The target is an HTH cro/C1-type domain-containing protein, or one domain of it, from a Phycisphaerales bacterium. The site spans helices and adjoining loops, and the binder is a 120-residue nanobody. All structures and effects described here are computed, and none rests on a binding measurement.

Target sequence: MTVSEQLRKAIEDCGLSRFELAKRSGVAESVLSRFVVSGRELRSGNLDQLCKTLGLRLAPAKPAKRGKGQ

Starting nanobody: QVKLQQSGGGLVQPGGSLRLSCAASESLSGMIIYGWYRQAPGNQRELVATILGDGSTYYADSVKGRFTISRDNAKNTVYLQMNNLEPGDTAVYYCNLVSLSSSGEYGNYWGQGTQVTVSS

Modelled complex:
Amino acid sequence: MTVSEQLRKAIEDCGLSRFELAKRSGVAESVLSRFVVSGRELRSGNLDQLCKTLGLRLAPAKPAKRGKGQ
Amino acid sequence: QVKLQQSGGGLVQPGGSLRLSCAASESLSGMIIYGWYRQAPGNQRELVATILGDGSTYYADSVKGRFTISRDNAKNTVYLQMNNLEPGDTAVYYCNLVSLSSSGEYGNYWGQGTQVTVSS
């Protein structure tokens, strides 16, 4: 499972609403929704904030995307 | 497979205190989110408290100021300290552990549940 796939599942499984998670991470709720529901990419700054909030500081800083390109 | 073993429930009078414990069967890396949930008869399961990987906590409004979630990483254990218990806190309490790994292994584990009964 890729970093992005694990992160999407953790957002769904962490118990917090997307509103509460957005408030704590600083990542807009609309950005979280697009990431989880639509499979849209996260910019690296948003990825870093979500990983920090969820305790994933050891994860790669880059967004996961099929393992190719950006 | 990670197994979660819960303990610490029981019967208590209103205004009393209980401490719930939930121990994981093995040591996990530091990519862990713990949660406590509860389910009363006839209700959907609801989130009570979460402790995120950065140590920040979240509490449902109904328990703020009365309940405290904490973790002891050396013991692979999460706790819920419940103070000033009310009859409305009567429920089966479940611990939850979400784990993420660099190897791509994702886990979402649930404890067996423990009954908390607050009787007047």
């Amino acid at each position: 499972m890729t970093v992005s796939e694990q992160l999407r599942k953790a957002i769904e499984d962490c118990g917090l609403s997307r509103f509460e998670l957005a408030k704590r991470s600083g990542v807009a709720e609309s950005v979280l929704s697009r990431f989880v529901v639509s499979g849209r990419e996260l910019r690296s700054g948003n990825l870093d904030q979500l990983c920090k909030t969820l305790g994933l500081r050891l994860a790669p800083a880059k967004p996961a995307k099929r393992g190719k390109g950006q | 497979q990670v197994k979660l073993q819960q303990s610490g429930g029981g019967l208590v009078q209103p205004g009393g205190s209980l401490r719930l414990s939930c121990a994981a069967s093995e040591s996990l890396s530091g990519m862990i989110i713990y949660g406590w949930y509860r389910q009363a008869p006839g209700n959907q399961r609801e989130l009570v408290a979460t402790i995120l990987g950065d140590g920040s906590t979240y509490y449902a409004d109904s328990v703020k100021g009365r309940f405290t979630i904490s973790r002891d990483n050396a013991k692979n254990t999460v706790y819920l300290q419940m103070n000033n218990l009310e009859p409305g806190d009567t429920a089966v309490y479940y611990c939850n552990l979400v784990s993420l790994s660099s190897s791509g292994e994702y886990g979402n584990y649930w404890g067996q549940g423990t009954q908390v009964t607050v009787s007047s």

Numbering runs sequentially along each chain, without an antibody scheme, and mutations always refer to the binder. At the outset, the binder's CDR3 loop lies against target Met1, Gln6, Lys9, Ala10 and Asp13. CDR2 meets target Cys14, Leu16, Glu20, Arg24 and Leu54, while CDR1 reaches Cys14, Leu56 and Leu58. This design is the initial running best.

The first design, G30L+I33Y+N96E+Y106R, is predicted to bind far more weakly and has no reliable pose. Binder Tyr106 had rested against target Met1, Gln6, Lys9 and Ala10, hydrogen bonding to Asp13 and to the backbone of Lys9 and Ala10. Flexible arginine may be a poor substitute for that ring, although the other mutations could also contribute.

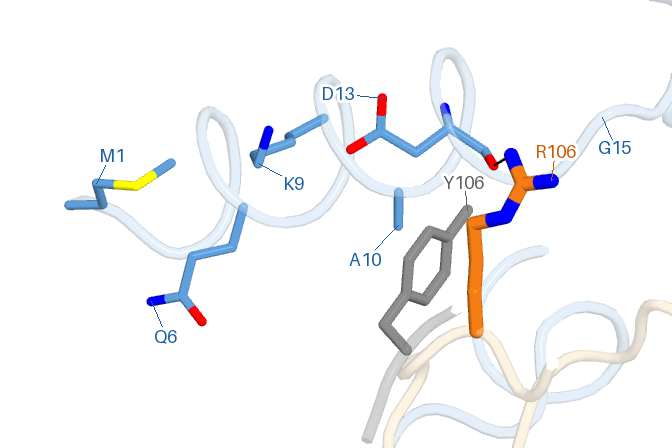
Y106R near target Met1, Gln6, Lys9, Ala10 and Asp13, with the old side chain gray, the new one orange and target residues blue. These views use one predicted model apiece and draw its polar contacts as dashes; the discussion ignores those that don't recur across predictions.

With Y58W+N96T+G104P+Y106N, predicted affinity falls steeply and no credible complex emerges. Asparagine lacks the reach of binder Tyr106, and tryptophan enlarges Tyr58, which lay against target Leu16, Glu20 and Arg24. Proline also restricts the backbone where binder Gly104 hydrogen bonded to target Met1.

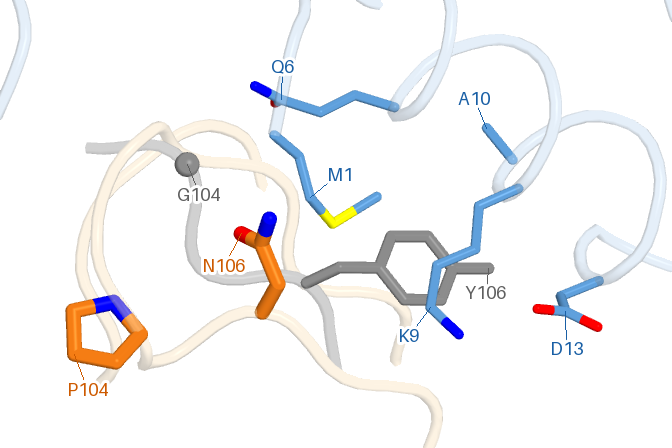
Y106N and G104P near target Met1, Gln6, Lys9, Ala10 and Asp13.

I33V+V98I+G104N+N108S is disfavored by the calculation. Binder Asn104 hydrogen bonds to target Met1 and Gln6, and Ile98 extends to Cys14. However, binder Val33 loses contact with Cys14, Ser108 gives up the hydrogen bond to target Asp13, and Tyr106 loses its bond to the Ala10 backbone. The losses appear to outweigh the gains.

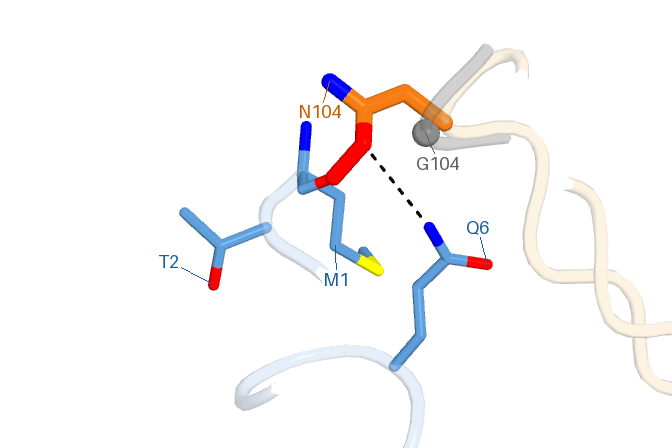
G104N beside target Met1, Thr2 and Gln6.

D54S+T57V+L100R+Y106P is predicted to diminish binding greatly, leaving the pose uncertain. Proline cannot reproduce the hydrogen bonds of binder Tyr106, and arginine brings charge to where Leu100 touched target Gln6, Ala10 and Leu56. Either could destabilize the CDR3 contact.

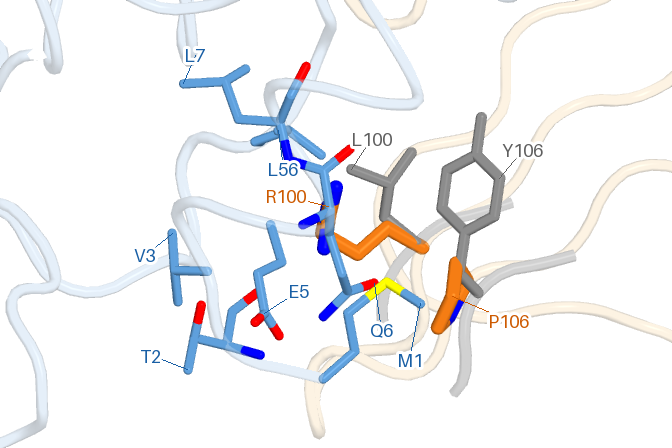
Y106P and L100R, overlaid on the earlier pose, near target Met1, Gln6 and Leu56.

The calculation strongly disfavors T50K+D54K+Y58R+V98R, which cannot be placed with confidence. Binder Thr50 had hydrogen bonded to the target Cys14 backbone and, like Tyr58, touched Leu16. Long, positively charged side chains probably fit poorly around this leucine and near target Arg24, despite the acidic residues close by.

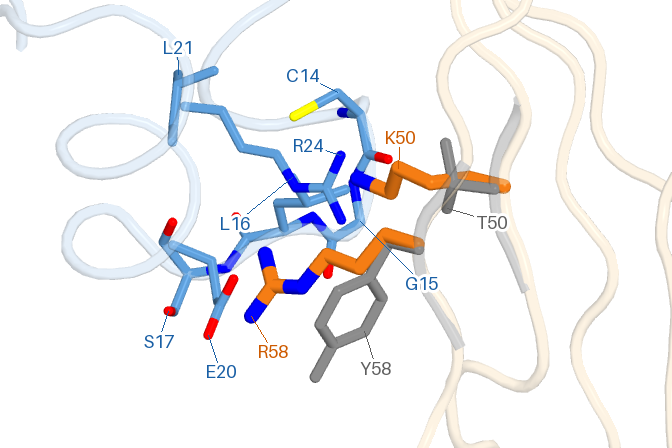
T50K and Y58R, overlaid on the earlier pose, near target Cys14, Leu16, Glu20 and Arg24.

Predicted affinity also falls sharply for L100I+N108E, with no dependable pose. Glutamate replaces a hydrogen-bond donor to target Asp13 with a like charge, so repulsion is plausible. Isoleucine branches closer to the backbone than leucine and may also sit poorly by target Gln6 and Leu56.

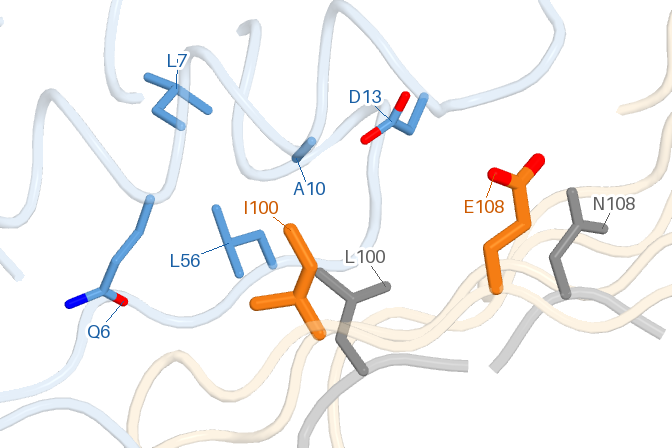
L100I and N108E near target Gln6, Ala10, Asp13 and Leu56.

G30Y+E105D is predicted to boost binding greatly and becomes the running best. Binder Gly30 had no stable contact, whereas Tyr30 rests on target Ala59. Binder Met31 gains target Ala10 and Leu54, and Gly53 forms a backbone hydrogen bond with target Thr53. Some contacts disappear, including the hydrogen bonds from binder Thr50 and Ser101. Because Asp105 makes no lasting contact, added nonpolar packing by CDR1 is the likelier explanation, though neither mutation appears alone.

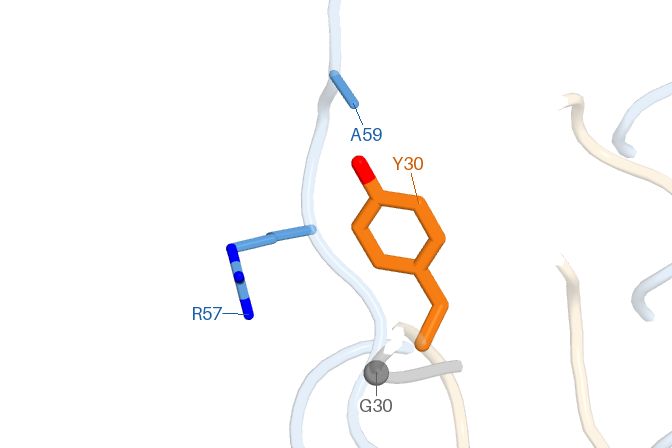
G30Y beside target Arg57 and Ala59.

Y58I+S103N is predicted to bind much more weakly than this running best and yields no trustworthy pose. Binder Ser103 only grazed target Lys62, so suspicion falls on the loss of the Tyr58 ring across target Leu16, Glu20 and Arg24.

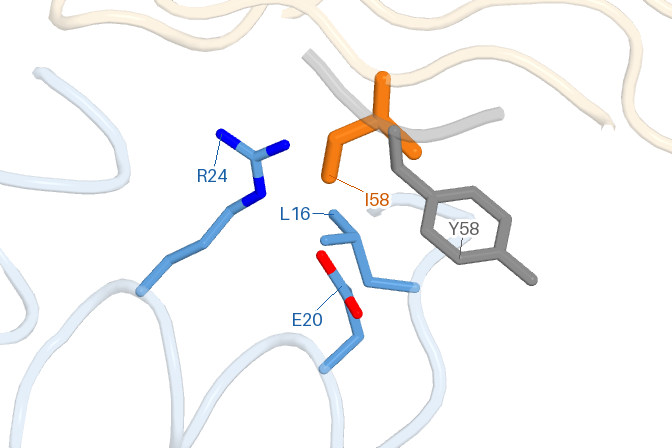
Y58I beside target Leu16, Glu20 and Arg24.

For Y30G+M31I+S99L+L100I, predicted affinity falls a long way and the pose is unresolved. Glycine removes the ring that met target Ala59. Isoleucine replaces the flexible binder Met31, which fitted against target Ala10, Leu54 and Leu56, and again replaces Leu100. Their separate effects cannot be distinguished.

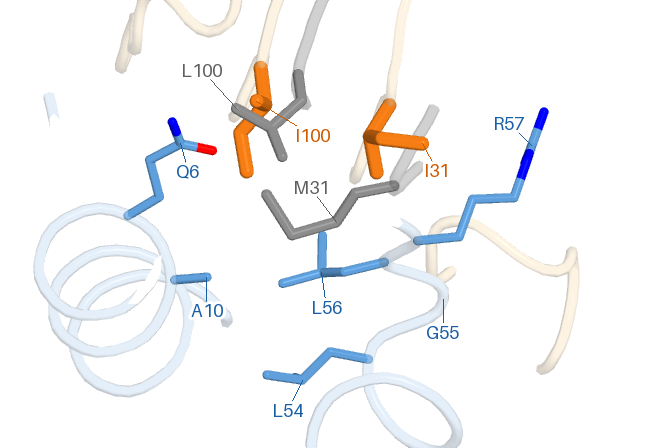
M31I and L100I near target Gln6, Ala10, Leu54 and Leu56.

D54G+V98I is favored by the calculation and is carried forward as the running best. Binder Gly54 keeps the backbone hydrogen bond to target Thr53 without needing a side chain, and Ile98 reaches target Cys14 as well as Asp13. Binder Ser56 gains contact with target Arg24, although Ile33, Leu52 and Gly53 each lose an interaction. A more flexible CDR2 turn or fuller packing at position 98 could account for the gain.

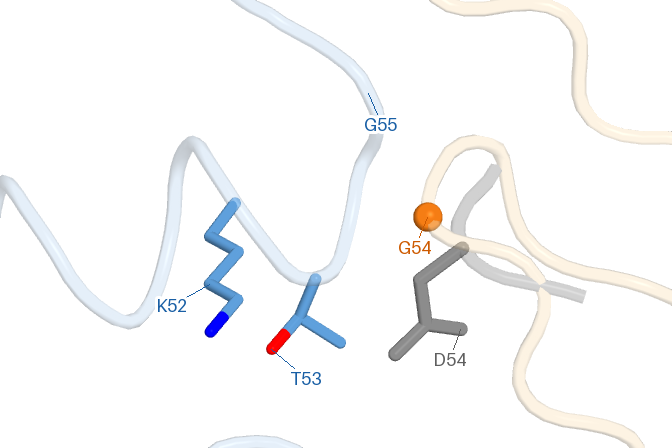
D54G beside target Lys52, Thr53 and Gly55.

G53E+N96Y is predicted to diminish binding severely, and no convincing complex results. Binder Gly53 had approached closely enough for a backbone hydrogen bond with target Leu54, which may leave little room for glutamate. Tyrosine also adds bulk where binder Asn96 only brushed target Asp13.

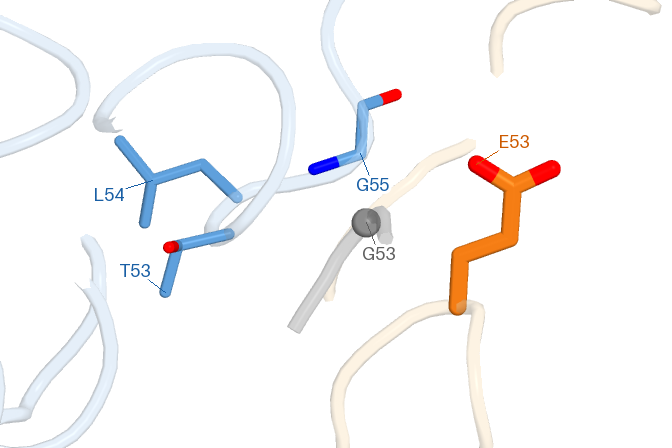
G53E beside target Thr53, Leu54 and Gly55.

The design G53A+Y58V is likewise strongly disfavored by the calculation. Binder Ala53 keeps the bond to target Leu54 and touches Gly55, while Val58 retains target Leu16 and Arg24 but misses Glu20. Binder Met31 loses target Ala10, Leu54 and its backbone bond to Gly55, gaining Arg57. The smaller residue at 58 and the added methyl at 53 may together shift the fit.

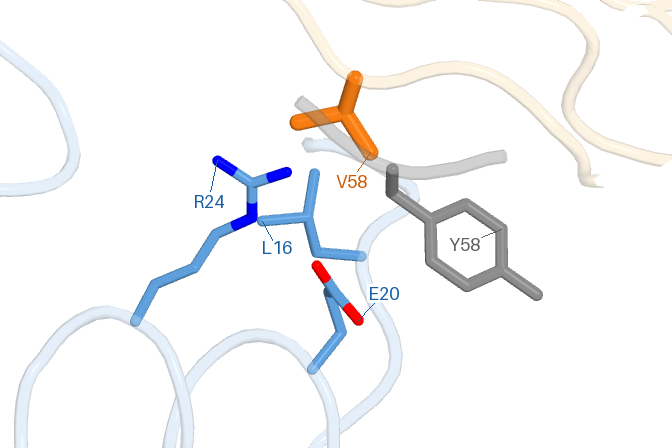
Y58V beside target Leu16, Glu20 and Arg24.

Predicted affinity rises with I33V+S56K+L100A+D105E, which becomes the running best. Binder Lys56 adds a hydrogen bond to the backbone of target Arg24, and Val33 meets Cys14 where Ile33 had met Leu54. Binder Ala100 has only slight contact with target Gln6 and Leu56, and the restored Glu105 merely skims Gln6. Binder Ile32 now covers target Leu54 and Leu56 as Met31 loses contacts. The new bond and this repacking are both plausible contributors.

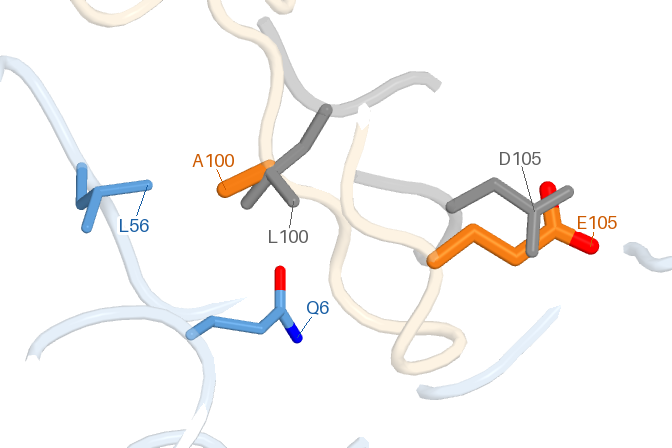
L100A and D105E near target Gln6 and Leu56.

L52Q+G104Y is predicted to bind far more weakly, without a reliable pose. Glutamine puts a polar group where binder Leu52 nestled against target Leu16, Arg24 and Thr53. Tyrosine may crowd the backbone contact between binder Gly104 and target Met1.

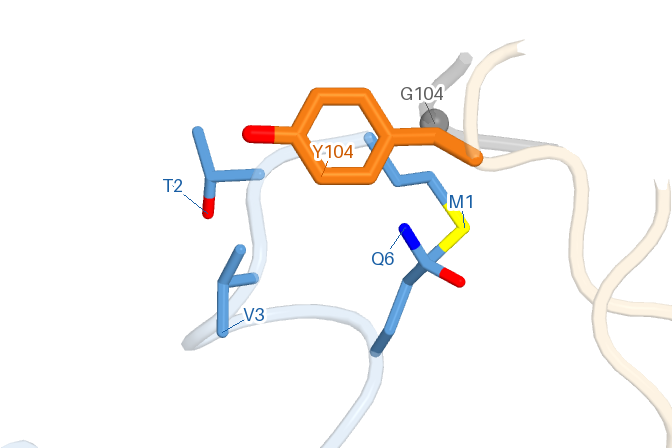
G104Y, overlaid on the earlier pose, near target Met1, Thr2, Val3 and Gln6.

With G54N+T57V, predicted affinity falls. Both binder positions keep their backbone hydrogen bonds, to target Thr53 and Arg24 respectively, and Asn54 adds packing on Thr53. In CDR1, Tyr30 and Met31 regain contacts while Ile32 and Val33 lose theirs. The contacts do not clearly explain the decline.

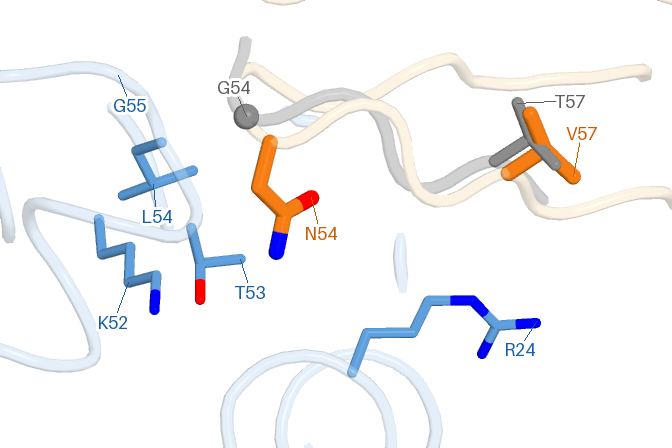
G54N and T57V near target Arg24, Lys52, Thr53 and Leu54.

The calculation heavily disfavors Y58F+I98K and finds no secure pose. Phenylalanine keeps the ring but drops the hydroxyl of binder Tyr58, near target Glu20 and Arg24. Lysine might pair with target Asp13, but it sacrifices the compact nonpolar shape of binder Ile98. Either mutation could be responsible.

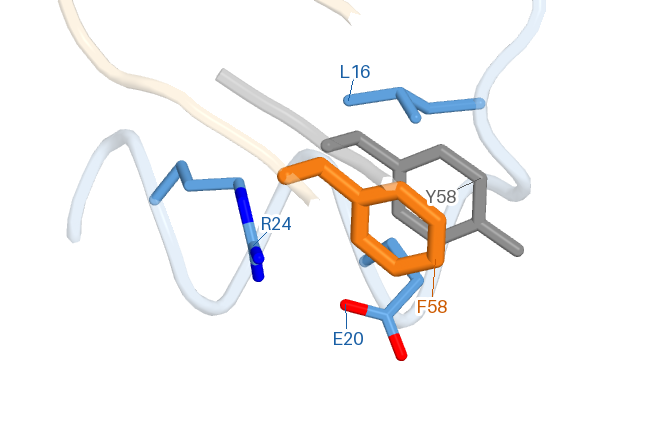
Y58F beside target Leu16, Glu20 and Arg24.

The best design overall carries G30Y+I33V+D54G+S56K+V98I+L100A. It has a confidently modelled interface and is predicted to bind far more tightly than the starting nanobody.

Final nanobody: QVKLQQSGGGLVQPGGSLRLSCAASESLSYMIVYGWYRQAPGNQRELVATILGGGKTYYADSVKGRFTISRDNAKNTVYLQMNNLEPGDTAVYYCNLISASSSGEYGNYWGQGTQVTVSS

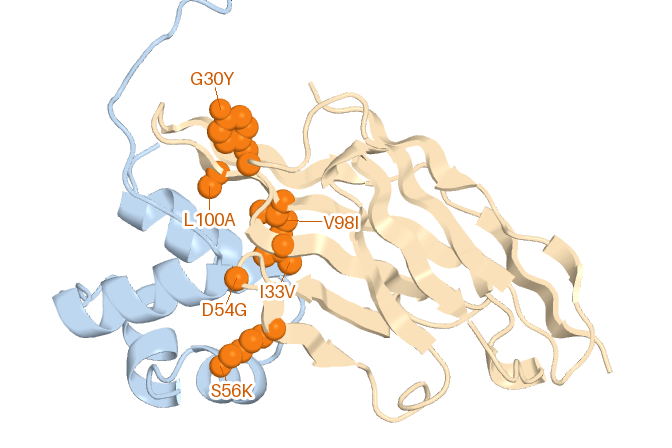
The final complex, with the target pale blue, the binder pale orange and side chains that differ from the start shown as orange spheres.

Against the target surface from Met1 to Asp13, the predictions favor binder Tyr106 for packing and hydrogen bonding, a neutral donor such as Asn108 for Asp13, and nonpolar Ile98 alongside. Around target Leu16, Glu20 and Arg24, they favor binder Tyr58 and Leu52, with Lys56 reaching the Arg24 backbone. Binder Ile32 and Val33 supply nonpolar cover for target Leu54, Leu56 and Cys14. Tyr30 arrives with a large predicted gain, although its contact with target Ala59 does not persist. Glycine is preferred at binder positions 53, 54 and 104, where the two backbones approach each other, and alanine suffices at 100.

The predictions argue against replacing Tyr58 or Tyr106, enlarging those glycines, placing an acid opposite target Asp13, or putting long, positively charged side chains at binder positions 50, 98 or 100. Because every design combines mutations, these preferences remain inferences about the individual positions.